The target is a bacterial lipoyl-binding domain-containing protein, and the sequence here may be just one domain of it. Its binding site is a largely acidic surface made of strands and neighbouring loops. The binder is an antibody Fv, with VH and VL each numbered sequentially. Every structure and binding verdict here comes from computation, not experiment.

Target: MRHPITYEQTGGEGGDAAVAEWLVKVGDEVSQGQAVVEVDVDKVITEIAAPETGLLVQIDIEVDEPVLPGQVLGYIESEN

Starting design: VH: EVKLVESGGGLVKPGGSLKLSCAASGFTFSKYYMSWVRQSPEKRLEWVAEVRPNGDSTYYPDTVTGRFTISRDNAKNILYLEMSSLRSEDTAMYYCTRFVVDQGKNSAEAYWGQGTLVTVSA VL: DILLTQSPASLSASVGETVTITCRASENVYDFLAWYQQKQGKSPQLLVYNAANLEEGVPSRFSGSGSDTQFSLKINTLQPEDFGTYYCQHFAGTLWTFGGGTKLEIK

The two are predicted to dock like this:
């Protein structure tokens, strides 16, 4: 079952966001709550955690690419 | 060791132009927002320009919009500030800065160069 | 734009005293507030970020407090090297602004 990794809007409007770094790569196993990607919101870096335990199977937004609130950054596949 | 070294300041007449440079070393320059902050003779601090890590977006306060242009050369690790239509109130020490707060690591980094002095006088 | 109002503009105190500097924001800035110290002839140095988090290497006699619109920097047991100017700064979600500064003189 595929679970989206999403950028959740935090505090206030405005502030451009972009992916700063992926902390894992496609094919890596991740645990629920593990930080998997960092997003830089105008010099404030925040981590986004894996929503489920599973395998990182897809990255949709690469480093330096802009991110909009609610946008899906990639997918984790869990066992059924 | 992170180092930021500004240059290009000097004396210029009102209406003139200057281009400042900031040589960066000791970090992966292209990963960070970079900014210029100036300090007036009265010691007031004012942020005057910011550029995103890849150089695609720039930001300015109203006090300098249309007169100042920030840019970066990520191949050479140099930050620039082009200033035109200079006024006496632009007289200040200009600092190159790198500031970031990492909420996941609960840390912050603030690096400032030594500054370069710009004097706008008739 | 967010305005930061520092009080007092200047302050004289003796070594060993405790002093408090305040910063008031014109809008809610949550905890996105930093404090800097600038000694004469030097660039500003970060003391506190996120209202209360002490930067590495800053003496524990410094402490930040407050949230939303009211913030304070406290210096316990003032030392001679604490002479200088202190600035607050808002740093998130918008263009960054600085307070007007507080000049601290040691008697």
């Amino acid at each position: 079952m595929r679970h989206p990794i999403t950028y959740e809007q935090t505090g206030g409007e405005g502030g451009d966001a972009a992916v700063a770094e992926w902390l894992v790569k496609v094919g890596d196993e991740v645990s629920q709550g593990q930080a998997v990607v960092e997003v830089d919101v105008d010099k404030v870096i925040t981590e986004i955690a894996a929503p489920e335990t599973g395998l990182l199977v897809q990255i949709d937004i690469e480093v330096d690419e802009p991110v909009l609130p609610g946008q899906v950054l990639g997918y984790i596949e869990s066992e059924n | 060791e992170v180092k930021l070294v500004e240059s290009g300041g000097g004396l210029v007449k009102p209406g003139g132009s200057l281009k400042l440079s900031c040589a960066a070393s000791g970090f992966t320059f292209s990963k960070y927002y970079m900014s210029w902050v100036r300090q007036s003779p009265e010691k007031r601090l004012e942020w005057v320009a910011e550029v995103r890590p890849n150089g695609d977006s720039t930001y300015y306060p109203d006090t300098v919009t249309g007169r100042f242009t920030i840019s970066r050369d990520n191949a050479k690790n140099i930050l620039y500030l082009e200033m035109s239509s200079l006024r006496s109130e632009d007289t200040a020490m200009y600092y190159c800065t790198r500031f970031v707060v990492d909420q996941g690591k609960n840390s912050a980094e603030a690096y400032w160069g030594q500054g370069t002095l710009v004097t706008v006088s008739a | 734009d967010i305005l930061l109002t520092q009080s007092p503009a200047s302050l004289s105190a003796s070594v060993g005293e405790t002093v408090t500097i305040t910063c008031r924001a014109s809008e809610n800035v949550y905890d996105f507030l930093a404090w800097y110290q600038q000694k004469q002839g030097k660039s500003p140095q970060l003391l506190v970020y996120n209202a209360a988090n002490l930067e590495e290497g800053v003496p524990s006699r410094f402490s930040g407090s407050g949230s939303d619109t009211q913030f304070s920097l406290k210096i316990n047991t003032l030392q001679p090297e604490d002479f200088g100017t202190y600035y607050c700064q808002h740093f998130a979600g918008t263009l960054w602004t600085f307070g007007g500064g507080t000049k601290l003189e040691i008697k």

At the start, VH Tyr33 rests against target Asp40, Asp42 and Lys43, while VH Glu50 forms a salt bridge with Lys43. CDR-H3 makes backbone hydrogen bonds to target Lys43 and Ile45, and VL Phe91 and Trp96 lie against target Val44 and Lys43, respectively.

The first candidate is VH p.Phe99Tyr, at a CDR-H3 residue that only grazes target Lys43. It is predicted to bind worse than the starting design and is dropped. Tyr99 now packs against Lys43, and VL Phe91 trades target Val44 for Lys43. That exchange may be unfavourable, but the contacts give no clear explanation.

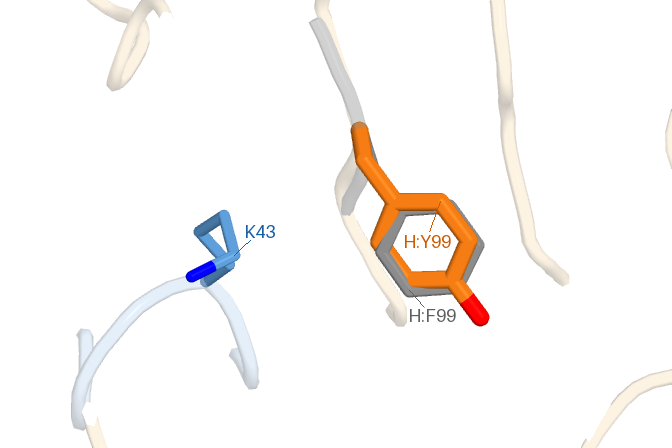
VH p.Phe99Tyr beside target Lys43, with the old side chain gray, the new one orange and target residues blue. Here and below, any dashes link polar atoms that lie close in one sampled model; the description keeps to bonds found in a majority of the models.

In CDR-H2, VH p.Asn54Tyr replaces a residue that just reaches target Asp64. The prediction is for worse binding, so asparagine stays. Tyrosine does lie against Asp64, but a large ring may be a poor partner for this charged loop residue.

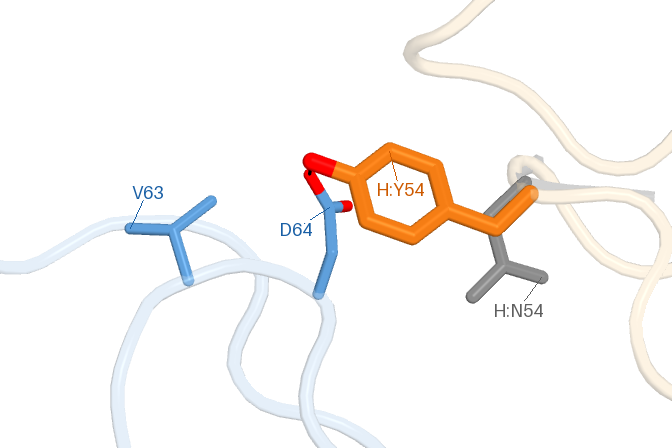
VH p.Asn54Tyr with target Val63 and Asp64.

Next comes VH p.Val101Tyr/p.Gly104Pro. Val101 hydrogen-bonds to the backbone of target Lys43 and Ile45, and Gly104 skims Ile45 and Glu47. This candidate is predicted to bind better and becomes the best design so far. Tyr101 keeps the backbone bonds, while Pro104 settles against target Ile45, Thr46 and Glu47. VH Tyr59 and VL Tyr30 gain packing on target Asp16 and Gly11, respectively. Proline may stiffen the loop in a useful shape, though neither mutation can be credited separately.

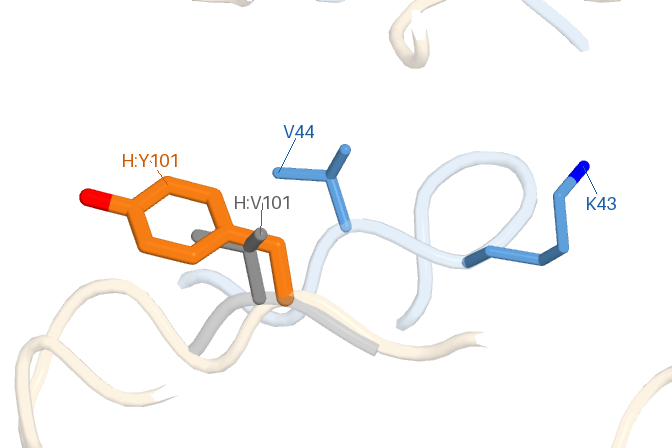
VH p.Val101Tyr with target Lys43 and Val44.

VH p.Asn54Tyr returns on this new background, where Asn54 sits against target Asp64. It is predicted to bind far worse and is discarded. The complex cannot be modelled with confidence, perhaps because the closer approach leaves even less room for a ring.

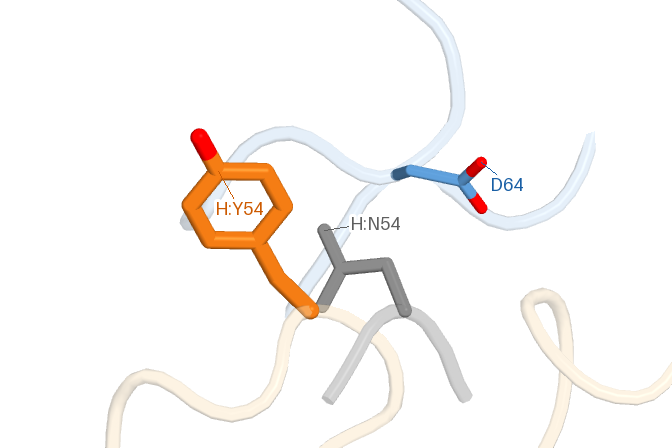
VH p.Asn54Tyr next to target Asp64.

VH p.Asp102Phe changes a residue that lies on target Ile45, close to the like charge of Glu38. Predicted binding is better, making this the best design so far. Phe102 keeps the Ile45 contact, and the pose shifts: VH Lys31 forms salt bridges with target Glu21 and Glu38, while VH Tyr59, Phe99 and Pro104 each give up some packing. The likely gain comes from removing charge repulsion and giving Ile45 a nonpolar partner.

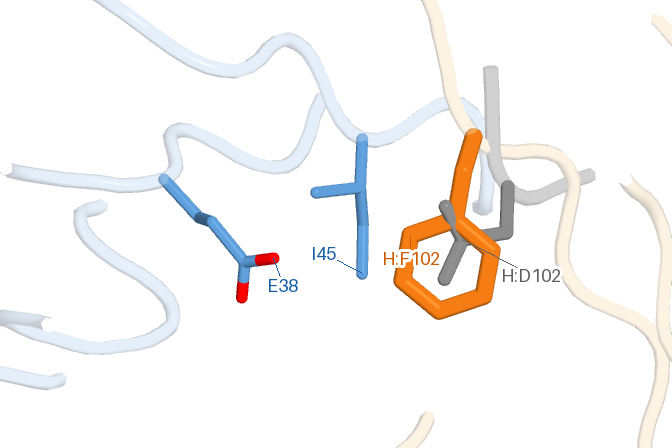
VH p.Asp102Phe with target Glu38 and Ile45.

In VH p.Arg52Glu/p.Phe99Leu, the arginine being replaced forms a salt bridge with target Asp16, and the phenylalanine brushes Lys43. The pair is predicted to bind far worse and is not kept. No reliable placement emerges. Reversing the charge beside an aspartate is the obvious suspect, although the leucine may contribute.

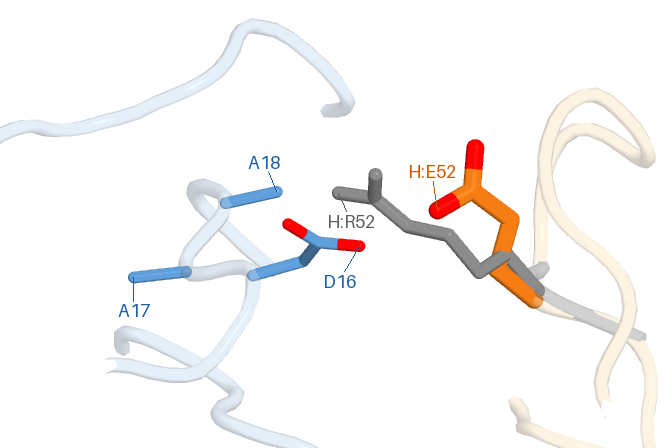
VH p.Arg52Glu, overlaid on the earlier design's pose, with target Asp16, Ala17 and Ala18.

VH p.Pro104Val alters a residue now in only slight contact with target Glu47. Proline is retained, as this candidate is predicted to bind worse. Valine packs against Glu47, and some contacts appear elsewhere, but VH Lys31 loses its salt bridge to target Glu38 and VH Gln103 its hydrogen bond to target Thr46. Proline probably matters more for loop shape than for what it touches.

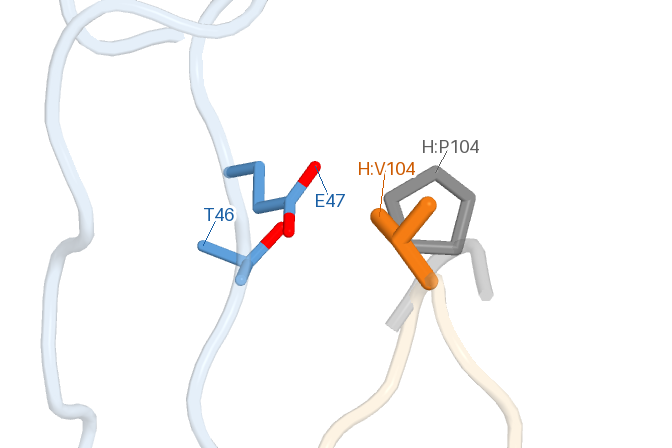
VH p.Pro104Val with target Thr46 and Glu47.

One position along, VH p.Lys105Phe replaces a lysine that lies against target Glu47 and forms a salt bridge with it. The candidate is predicted to bind far worse and is set aside. Its position on the target becomes uncertain. Phenylalanine cannot pair with a carboxylate, so the missing positive charge is the likely cause.

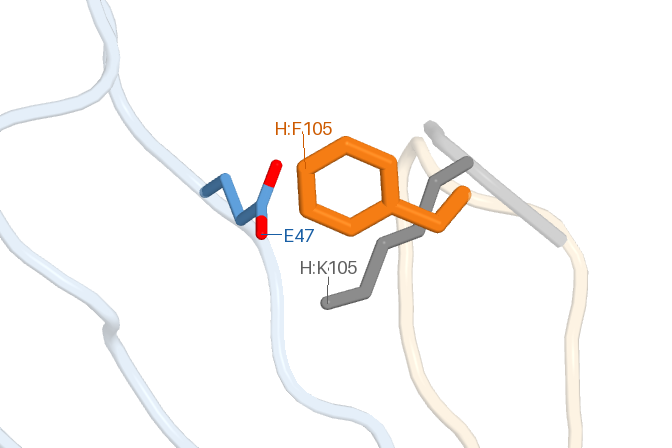
VH p.Lys105Phe, overlaid on the earlier design's pose, with target Glu47.

VH p.Phe102Ile/VL p.Phe91Leu exchanges aromatic residues for aliphatic ones. VH Phe102 rests on target Ile45, while VL Phe91 has no consistent contact at this stage. Together they are predicted to bind worse, and neither is kept. Ile102 contacts target Glu47 instead of Ile45, and Leu91 reaches target Lys43. Losing nonpolar cover over Ile45 may outweigh the new contacts, but the effects cannot be separated.

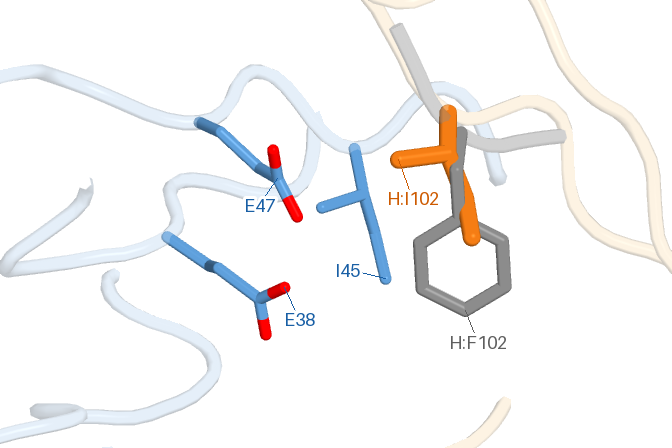
VH p.Phe102Ile with target Glu38, Ile45 and Glu47.

The next candidate is VH p.Phe99Tyr/VL p.Thr94His. Phe99 still only grazes target Lys43, and Thr94, in CDR-L3, makes a backbone hydrogen bond to target Asp42. It is predicted to bind better, and both mutations enter the best design so far. His94 keeps that bond and adds side-chain hydrogen bonding and packing with Asp42. Tyr99 remains marginal, while VL Phe91 gains contact with Lys43. Histidine is the more plausible contributor, since Tyr99 alone was unfavourable earlier, but that was on a different background.

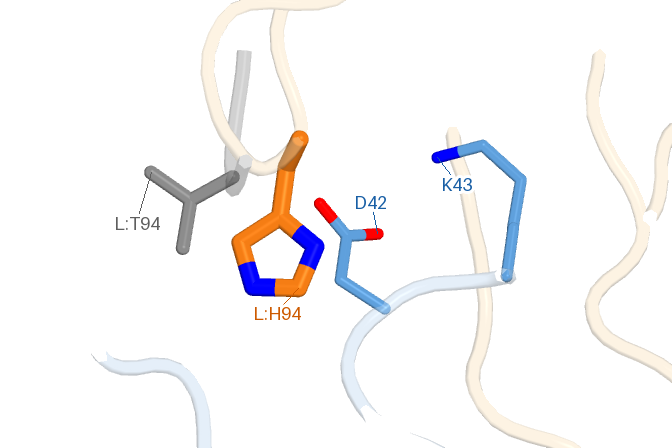
VL p.Thr94His with target Asp42 and Lys43.

VH p.Val100His/p.Phe102Leu changes two residues that both lean on target Ile45. Far worse binding is predicted, and the pair is dropped. The modelling finds no convincing arrangement of the complex. A polar histidine and a smaller leucine probably suit this hydrophobic spot poorly, though either could be responsible.

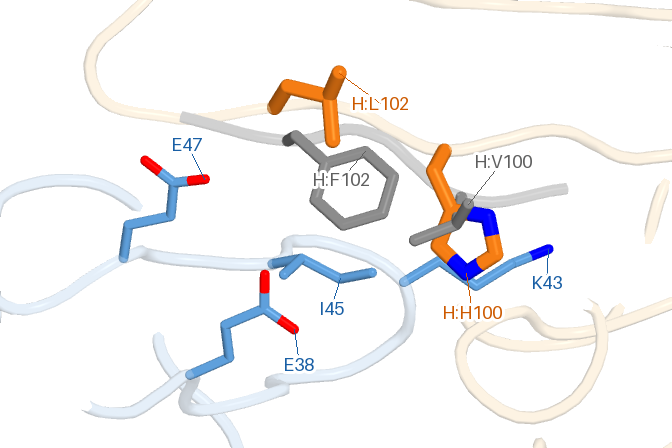
VH p.Val100His/p.Phe102Leu with target Glu38, Lys43, Ile45 and Glu47.

With VH p.Pro53Leu/p.Lys105Thr, one mutation removes a CDR-H2 proline at the fringe of target Asp64, and the other removes the lysine paired with target Glu47. This candidate is predicted to bind far worse and goes no further. Leu53 meets target Asp40, but Thr105 holds no stable contact, and VH Gln103 loses its packing on target Val44 and its hydrogen bond to Thr46. The result fits a need for Lys105, though losing the proline could also reshape CDR-H2.

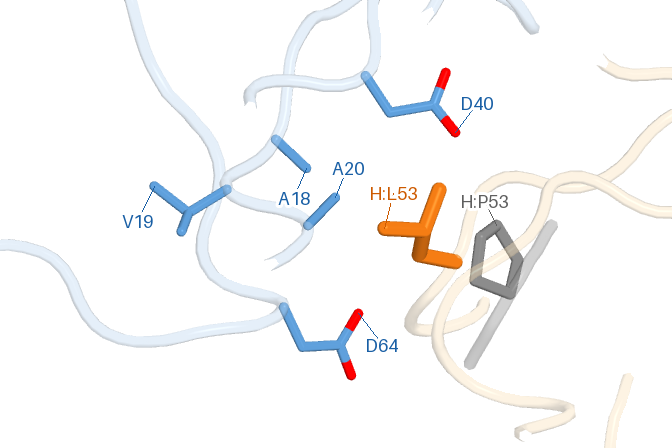
VH p.Pro53Leu with target Ala18, Val19, Ala20, Asp40 and Asp64.

VH p.Gln103Val/p.Lys105His again changes the salt-bridging lysine. It also replaces Gln103, which lies against target Val44 and Thr46, hydrogen-bonds to Thr46, and pairs with the backbone of Ile45 and Glu47. The best design so far stands, because this one is predicted to bind worse. Val103 keeps only the Ile45 backbone bond and Thr46 packing, and His105 scarcely reaches Glu47. Both mutations remove polar interactions, which probably explains the decline.

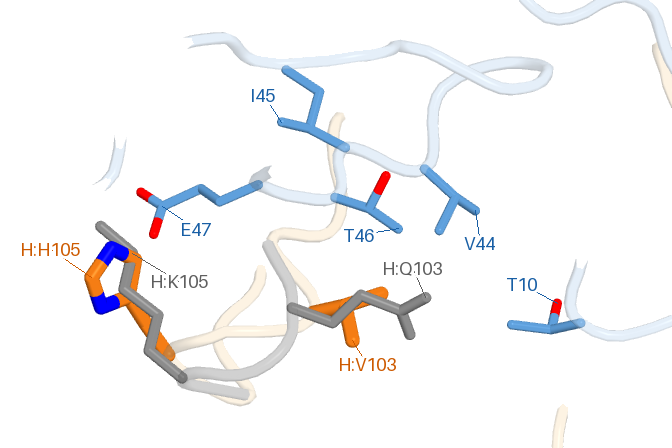
VH p.Gln103Val/p.Lys105His with target Thr10, Val44, Ile45, Thr46 and Glu47.

VH p.Tyr33His/VL p.His94Lys involves the CDR-H1 tyrosine covering target Asp40, Asp42 and Lys43, and the histidine bonded to Asp42. It is predicted to bind about as well as the best design so far, which stays in place. His33 hydrogen-bonds to Asp40 and still touches Asp42 and Lys43, while Lys94 swaps the histidine's contacts for a salt bridge with Asp42. Both may be fair substitutes, or a gain may mask a loss.

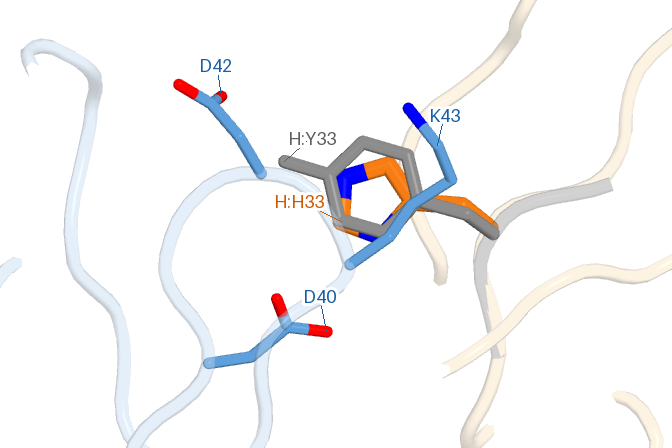
VH p.Tyr33His with target Asp40, Asp42 and Lys43.

The same tyrosine changes in VH p.Tyr33Asp/p.Tyr101Trp, together with the residue bonded to the backbone of target Lys43 and Ile45. The prediction is far worse binding, so neither mutation is adopted. Trp101 preserves those bonds and touches target Val44. Asp33 contacts Lys43 and hydrogen-bonds to its backbone, but sits near the like charge of target Asp40. Repulsion and the lost ring are likely costs, although tryptophan's bulk cannot be excluded.

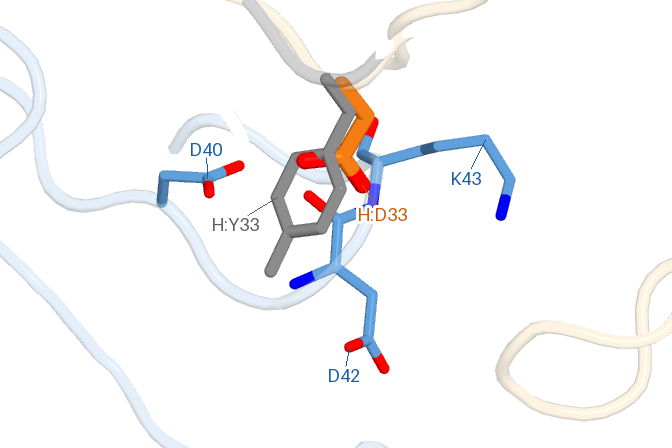
VH p.Tyr33Asp with target Asp40, Asp42 and Lys43.

VH p.Tyr101Phe removes just the hydroxyl from that backbone-bonded residue. Predicted binding is essentially unchanged, and tyrosine stays. Phe101 keeps the bonds to target Lys43 and Ile45 and adds packing on Val44, while VH Gln103 and Lys105 lose some packing. The hydroxyl appears dispensable.

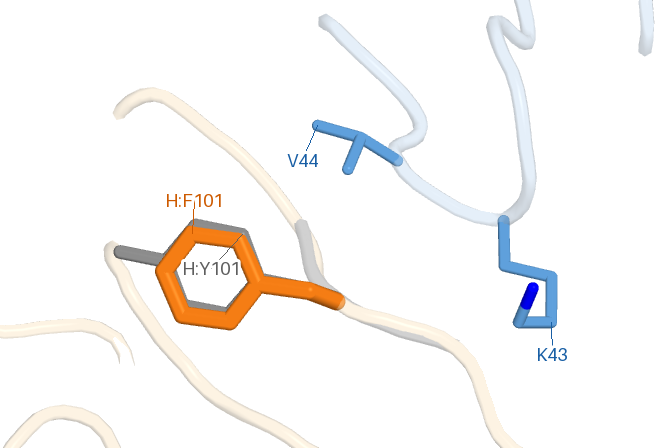
VH p.Tyr101Phe with target Lys43 and Val44.

At the same position, VH p.Tyr101Pro replaces the tyrosine whose main chain pairs with target Lys43 and Ile45. It is predicted to bind far worse and is discarded. No trustworthy model of the complex results. Proline has no backbone NH to donate and restricts the chain's geometry, so it probably breaks the pairing.

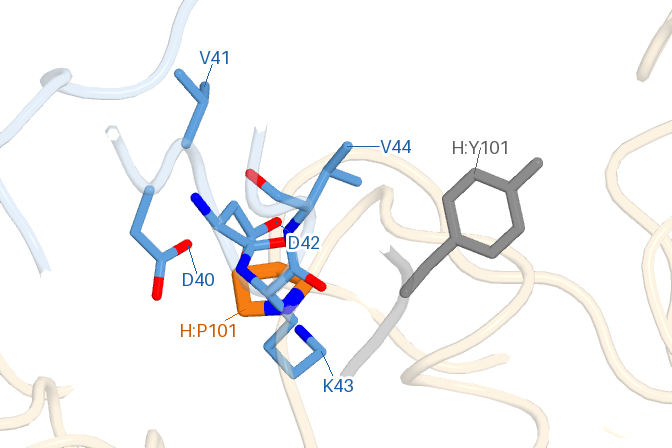
VH p.Tyr101Pro, overlaid on the earlier design's pose, with target Asp40, Val41, Asp42, Lys43 and Val44.

In VH p.Arg52Phe/p.Gln103Ser, the arginine by now only brushes target Asp16 and Ala18, while the glutamine contacts the stretch from target Val44 to Glu47. This candidate is predicted to bind worse and is not carried forward. Phe52 stays peripheral. Ser103 keeps the backbone bonds but loses the Val44 packing and the hydrogen bond to Thr46. Serine may be too short, and removing a positive charge near an acidic surface may also cost something.

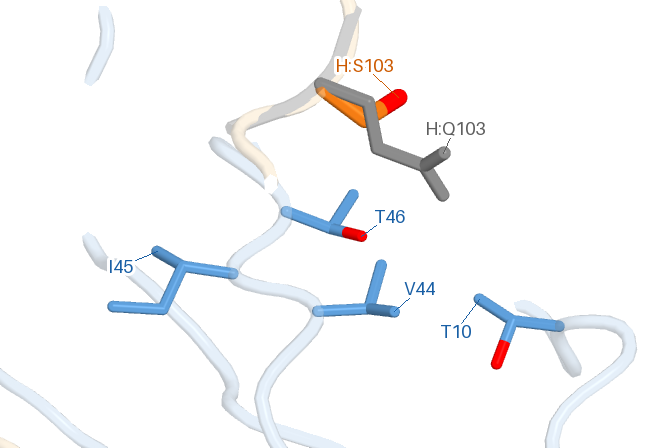
VH p.Gln103Ser with target Thr10, Val44, Ile45 and Thr46.

The overall best design carries VH p.Phe99Tyr/p.Val101Tyr/p.Asp102Phe/p.Gly104Pro and VL p.Thr94His. It is predicted to bind far better than the starting design, and its interface is modelled with confidence.

Final design: VH: EVKLVESGGGLVKPGGSLKLSCAASGFTFSKYYMSWVRQSPEKRLEWVAEVRPNGDSTYYPDTVTGRFTISRDNAKNILYLEMSSLRSEDTAMYYCTRYVYFQPKNSAEAYWGQGTLVTVSA VL: DILLTQSPASLSASVGETVTITCRASENVYDFLAWYQQKQGKSPQLLVYNAANLEEGVPSRFSGSGSDTQFSLKINTLQPEDFGTYYCQHFAGHLWTFGGGTKLEIK

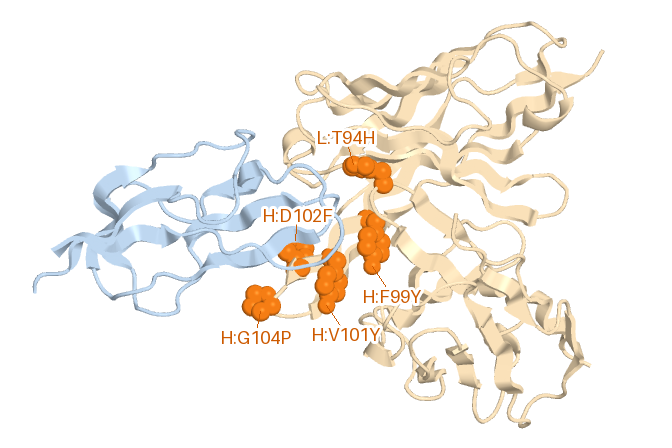
The whole final complex, with the target pale blue, the binder pale orange and side chains that differ from the start as orange spheres.

For this target, the predictions favor a CDR-H3 that pairs its backbone with target Lys43, Ile45 and Glu47 through VH positions 101 and 103. Position 101 accepts tyrosine or phenylalanine, and proline is preferred to valine at 104. Nonpolar VH Val100 and Phe102 cover target Ile45, and the long, polar VH Gln103 reaches Val44 and Thr46.

Around that core, the favored designs meet acidic residues with positive charges or hydrogen-bond donors: VH Lys105 for target Glu47, VH Lys31 for Glu21 and Glu38, and VL His94, or possibly lysine, for Asp42. Target Lys43 is met by VH Glu50, VL Phe91 and the ring of VH Tyr33, where histidine may also serve.

The predictions argue against aspartate at VH 102, proline at VH 101, tyrosine at VH 54 and loss of VH Lys105. Acids at VH 33 and 52 also look unfavourable, though each was tried only alongside another mutation. Extra packing alone is a poor guide here, because it often accompanies weaker predicted binding when polar interactions are lost.